# Fitting a minibinder to an aromatic surface

The surface covered by this 89-residue minibinder combined aromatic side chains on strands and loops with a polar patch offering hydrogen bonds. It belonged to a Pasteurellaceae protein containing a putative pyridoxamine 5'-phosphate oxidase domain. All structures and binding outcomes here were computed, not measured.

Target sequence: MQKRIANFLNKKYLCTLSVTENNQPWSFACFYKFDEANYRLIYMSSEQTTHSKIAHTNPKVAGTIFSPTRFHSSIQGIQFLGTTHCLSGEDAQAAKDLYKAEFKPYVDDALSVWEVKLEQVRLIDNSLGKFGKMEWKKGDPEVRDDFQTIQLA

Starting binder: SANLTGEDLSELARVFQRGADNDDDYELIRQALKIALGMVEEGDWKKEVTEEERKEILKSLREAEFRLKKQGNQPEILALAQRVIRRLE

The two are predicted to dock like this:
């Protein structure tokens, strides 16, 4: 994953996710931890919420992450696609440990832990030029040995 | 690393300003309050938060407290909100 995308995901902690059932979308917000090593977002949520019940029937999600609006900065944001999964056993405990390291111990341990396996991420960032975009897709090369030059269209 | 800053408090303030009338909303607000509580109880939050940011968060929390009192159906969330307010005052 390109450094600019990973840095943005690591710096932010609140996202909007959309789930869908029977061609009807439903959106919710959650606090997330980015797990860069595994290309996933970790969040905690009850399985009894509207969005969790929908996610159990259809794991496909889309989501967005915005830059803060307090400072006059360039427009920045992420759009992403993935699948969400409720974790169990040792996988759940490992994900909870990563989540709690970010959010301190005031998280309700009775909540289930979920992972969004990222499939595609688009960063929109004006520092890359007007309407600059950068994309990552699952399966992209991880090679850092070669210099890559951004070519202007 | 203490990853929560004044910008993070502004994001939390927006969560607190959101109306809460379903389980998804209550879950988000509860999580936001627990994060804020960890911030104000465990760290030197006064070094990370400006006086203006503190006032903004307090305003949002007091609005959330008023709504939670009026609804009367979320005593745990109300108690969390009151705890955070007391620490920020």
């Amino acid at each position: 994953m390109q450094k600019r995308i990973a840095n943005f995901l690591n710096k932010k902690y609140l996202c909007t996710l959309s789930v869908t059932e029977n061609n009807q979308p439903w959106s919710f917000a959650c606090f997330y931890k980015f797990d860069e090593a595994n290309y996933r977002l970790i969040y905690m949520s009850s399985e009894q919420t509207t969005h969790s019940k929908i996610a159990h029937t259809n794991p496909k999600v889309a989501g967005t992450i915005f830059s803060p609006t307090r400072f006059h900065s360039s427009i920045q944001g992420i759009q992403f696609l993935g699948t969400t999964h409720c974790l169990s056993g040792e996988d759940a405990q490992a994900a909870k440990d990563l989540y709690k390291a970010e959010f301190k111990p005031y998280v309700d341990d009775a909540l289930s832990v979920w992972e969004v396996k990222l499939e595609q991420v688009r960063l929109i960032d004006n520092s890359l030029g007007k309407f600059g975009k950068m994309e990552w897709k699952k399966g992209d090369p991880e090679v850092r040995d070669d210099f890559q030059t951004i070519q202007l269209a | 690393s203490a990853n929560l800053t004044g910008e993070d408090l502004s994001e939390l303030a927006r969560v607190f300003q959101r109306g809460a009338d379903n389980d998804d909303d209550y879950e988000l607000i509860r999580q936001a309050l627990k994060i804020a509580l960890g911030m104000v109880e465990e760290g030197d939050w006064k070094k990370e938060v400006t006086e203006e940011e503190r006032k903004e968060i307090l305003k949002s929390l007091r609005e959330a407290e008023f709504r939670l009192k009026k609804q009367g159906n979320q005593p745990e969330i109300l108690a969390l909100a009151q705890r955070v307010i007391r620490r920020l005052e």

In the starting design, the first lead, binder L12, L28, A32 and I35 gathered around target F31, while binder D24 and E27 engaged the polar patch. Every mutation was made in the binder.

## 1. L4I + R14A

L4I + R14A was predicted to be neutral for binding relative to the start. Binder L4 had only grazed target Y13, and I4, R14 and A14 had no lasting partners, so little was at stake. Neither mutation was kept.

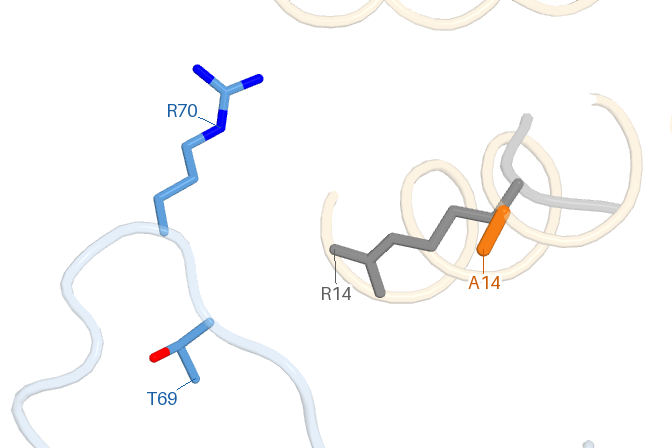
R14A is shown with the old side chain gray, the new one orange, and target T69 and R70 blue. The close-ups each come from a single predicted structure, whose polar contacts are dashed; the text follows the consensus of the predictions, so the two can differ.

## 2. E56D

E56D left the modelled hold on the target as it was and was dropped. Neither acid made a stable target contact from this position in helix 3.

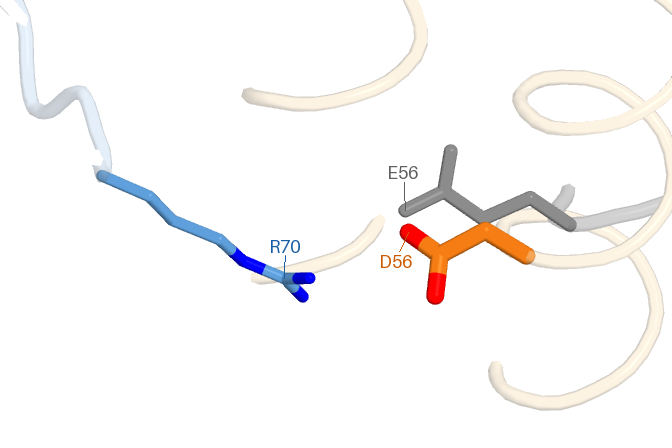
E56D is shown with target R70.

## 3. L4V + D24I

The L4V + D24I variant lost predicted affinity and was discarded. In helix 2, binder D24 had hydrogen-bonded to target W26, H51 and the T50 backbone, which an isoleucine side chain cannot do. That probably mattered more than losing L4's faint contact, though the two were not separated.

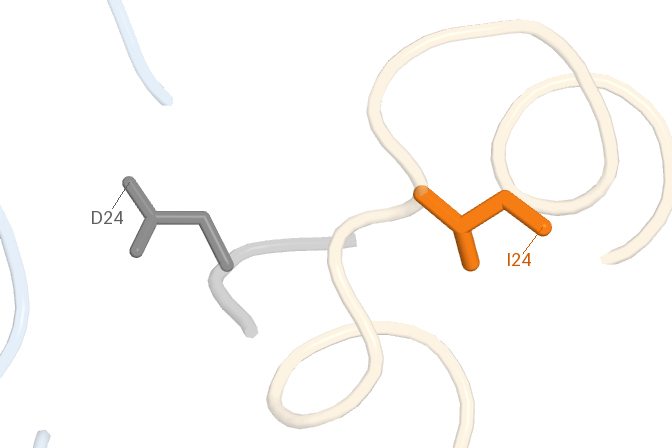
D24I is shown with the old binder laid onto the new pose.

## 4. N3R + S10E

N3R + S10E was computed to be neutral for binding and was not kept. Binder loop residue 3 lost its hydrogen bond and packing with target E102, suggesting these were dispensable. Position 10, in helix 1, had no regular partner before or after.

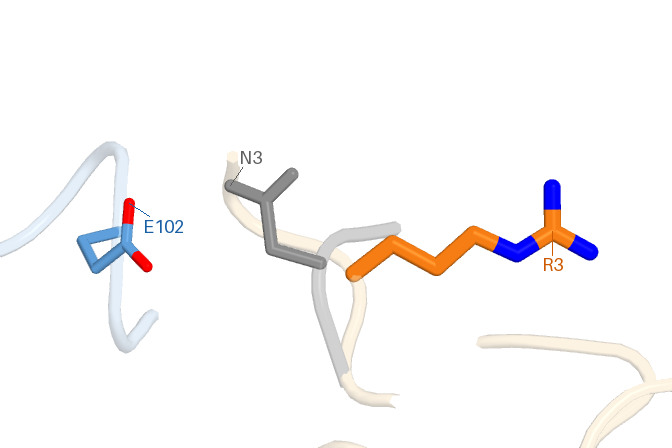
N3R is shown with target E102.

## 5. D8Y + D24Y

D8Y + D24Y loosened the predicted hold, so the current lead stood. Binder Y8 lay against target Y13 and F31, replacing D8's packing and backbone hydrogen bond with Y13. Binder Y24 retained none of D24's hydrogen bonds, again a plausible cause.

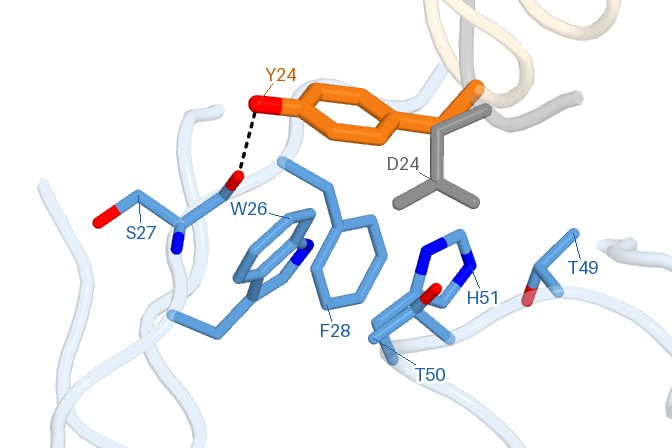
D24Y is shown with target W26, T50 and H51.

## 6. L37F + E42D

The L37F + E42D variant roughly matched the current lead's predicted affinity and was set aside. These helix 2 residues had only skimmed the target loop around Y106, and their replacements formed no lasting contacts.

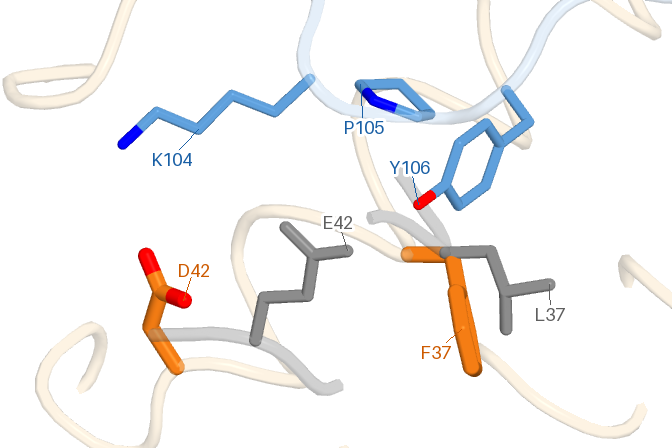
L37F and E42D are shown with target K104, P105 and Y106.

## 7. D8L

D8L was predicted to be strongly beneficial for binding and became the current lead. In helix 1, binder L8 gave up the backbone hydrogen bond but still rested on target Y13. Binder E7 now also met Y13, and binder V15 reached target L14 and F31. Burying a carboxylate is costly, so leucine probably suited this aromatic patch better and helped the helix settle.

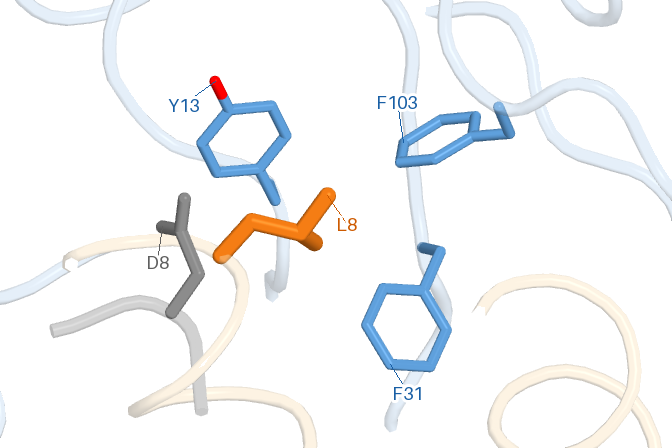
D8L is shown with target Y13, F31 and F103.

## 8. Q31M

Q31M left the computed hold about the same and was not adopted. In helix 2, binder Q31 had hydrogen-bonded to the target M44 backbone and touched L111. Methionine instead met target F31 and V107, apparently an even trade of polar for nonpolar contact.

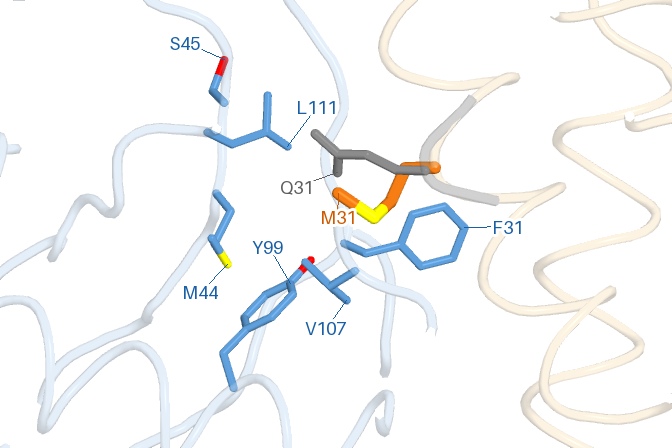
Q31M is shown with target F31, M44, V107 and L111.

## 9. D24T + L28A

The D24T + L28A variant lost a great deal of predicted affinity and was rejected. It altered both binder D24, with its hydrogen bonds, and binder L28, which had covered target A29 and F31. Shrinking the leucine may have compounded a polar loss, but the complex could not be modelled reliably, leaving the new contacts unknown.

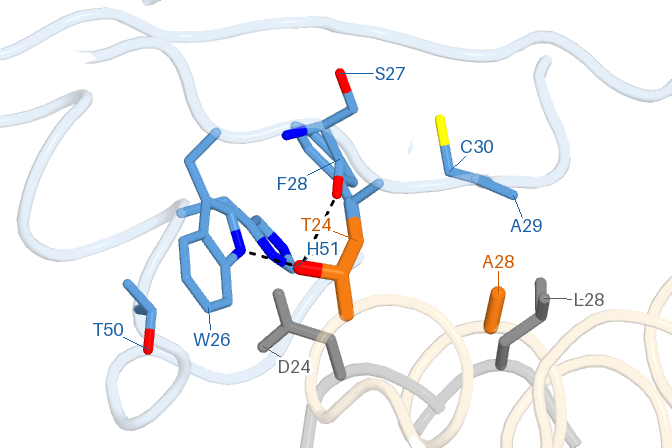
D24T and L28A are shown with target W26, A29, T50 and H51.

## 10. E53D + I57L

E53D + I57L was predicted to benefit binding, and both joined D8L in the current lead. Neither helix 3 position had held the target before. Now binder D53 formed a salt bridge with target R70, while L57 remained uninvolved. Binder E7 also gained contacts with target P68 and the T69 and R70 backbones. The shorter acid may have placed its charge better, but neither mutation was tested alone.

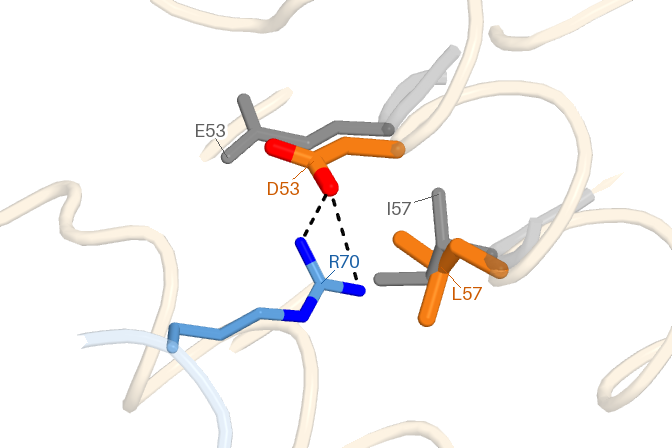
E53D and I57L are shown with target R70.

## 11. N3H + L8Y

N3H + L8Y left the modelled hold looser and was dropped. Binder position 3 lost hydrogen bonds to the target A101 and E102 backbones. Binder Y8 still met target Y13, but binder T5 lost its hydrogen bond to that residue and E7 its packing there. The bulkier ring may have displaced its neighbours, although H3 could share the blame.

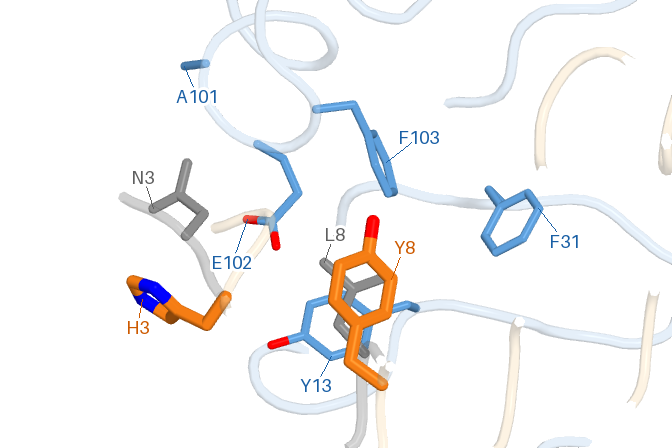
N3H and L8Y are shown with target Y13, F31, A101, E102 and F103.

## 12. E7L + K34Y

The E7L + K34Y variant lost predicted affinity and was not kept. Binder E7 had formed a salt bridge with target K12 and hydrogen bonds with T69 and R70, whereas leucine merely brushed K11 to Y13. Binder T5 and S10 lost hydrogen bonds too. In helix 2, Y34 preserved contact with target Y106 and added D108, so E7L seemed the likelier cause.

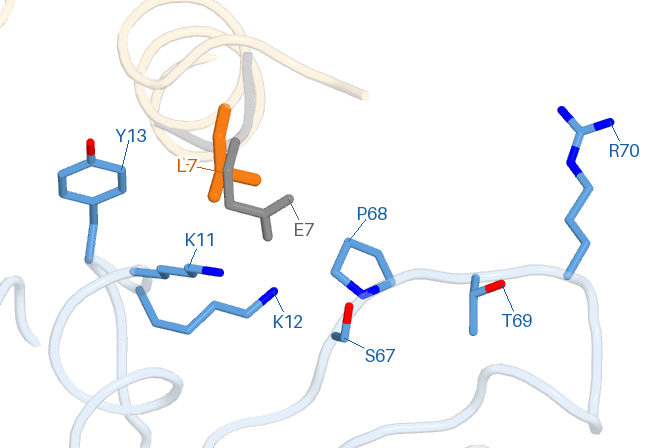
E7L is shown with target K12, Y13, T69 and R70.

## 13. A2M + E11S

A2M + E11S was computed to be neutral for binding, and the current lead remained. In helix 1, serine gave up E11's salt bridge to target K12 and hydrogen bonds to the Y13 and L14 backbones. Binder loop residue 2, previously unengaged, reached target K104, possibly compensating.

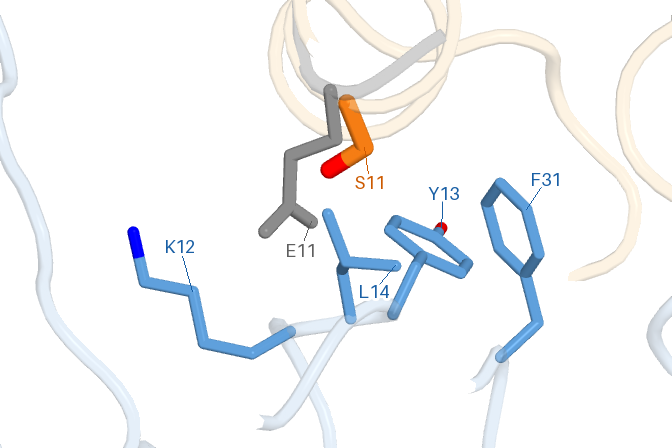
E11S is shown with target K12, Y13, L14 and F31.

## 14. G6S + E11S

G6S + E11S left the predicted hold as it was and was set aside. Binder S11 retained only packing with target L14, and position 6 lost a glancing contact with target R70. This second neutral result, without M2, suggested that E11's polar contacts added little net benefit.

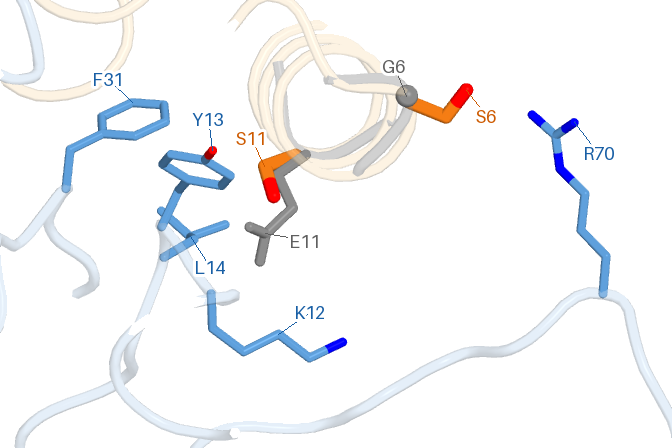
G6S and E11S are shown with target K12, Y13, L14 and R70.

## 15. R14A

The R14A variant kept about the current lead's predicted affinity and was not adopted. Binder R14, in helix 1, had by now come to rest on target F66. Alanine lost that contact, and binder E7 slipped from target P68 and the T69 backbone, apparently at little cost.

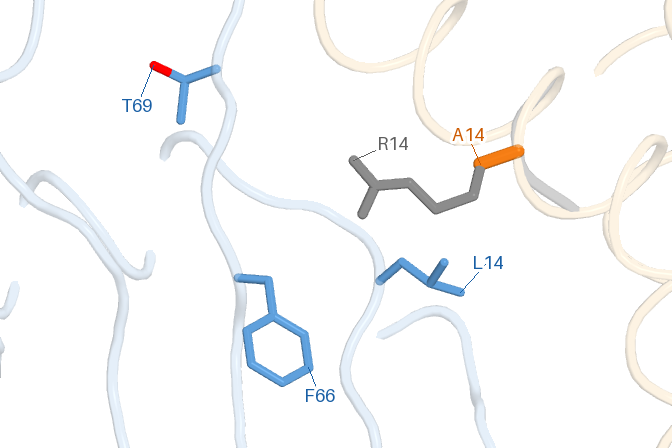
R14A is shown with target L14, F66 and T69.

## 16. L8F + K34F

L8F + K34F was predicted to be detrimental to binding and was discarded. Both rings kept the old partners, with binder F8 adding target F103 and binder F34 adding target D108. However, binder T5 and E7 again lost contacts with target Y13. Crowding at position 8 was plausible, but so was a cost from removing the lysine, as in variant 12.

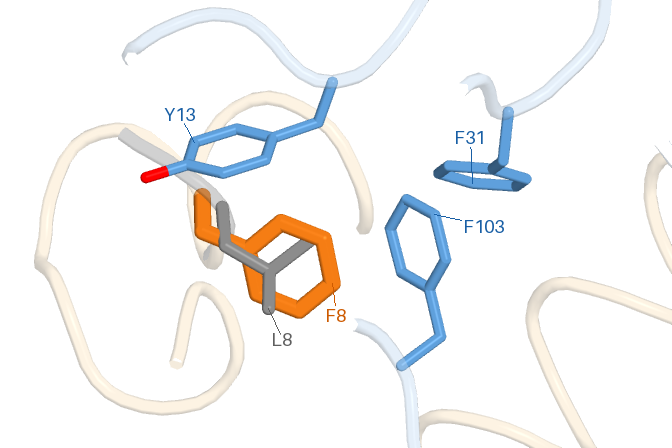
L8F is shown with target Y13, F31 and F103.

## The resulting design

The best design carried D8L + E53D + I57L. It was predicted to bind far better than the start, with a confidently modelled interface.

Final binder: SANLTGELLSELARVFQRGADNDDDYELIRQALKIALGMVEEGDWKKEVTEEDRKELLKSLREAEFRLKKQGNQPEILALAQRVIRRLE

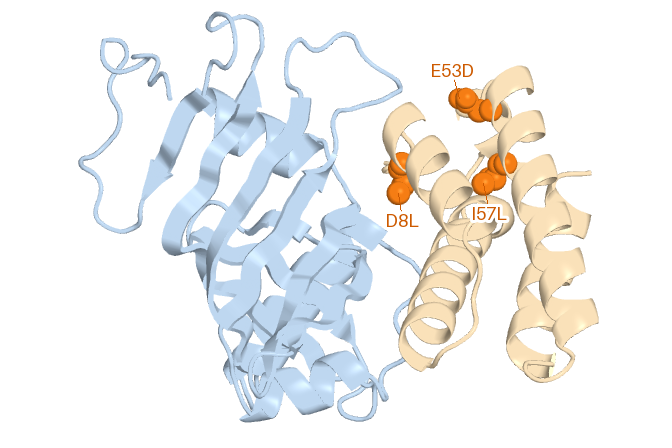
The whole final complex is shown with the target pale blue, the binder pale orange, and side chains that differ from the start as orange spheres.

## What this target wants from a binder

The predictions favored a nonpolar centre, with binder L8 on target Y13 and binder L12, V15, L28, A32 and I35 around target F31. Leucine at position 8 gave the only gain traced to a single mutation.

Around that centre, they favored well-placed acids: binder D24 for target W26, T50 and H51, binder E7 for target K12 and the T69 region, and binder D53, introduced with L57, for target R70. Binder positions 11, 14 and 31 tolerated the substitutions tried, a reminder that a visible contact need not be an important one.

The predictions argued against replacing binder D24 or E7 with nonpolar residues, shrinking L28, or placing aromatic rings at position 8 or 34. Each of those warnings came from paired mutations, so the individual costs remained uncertain.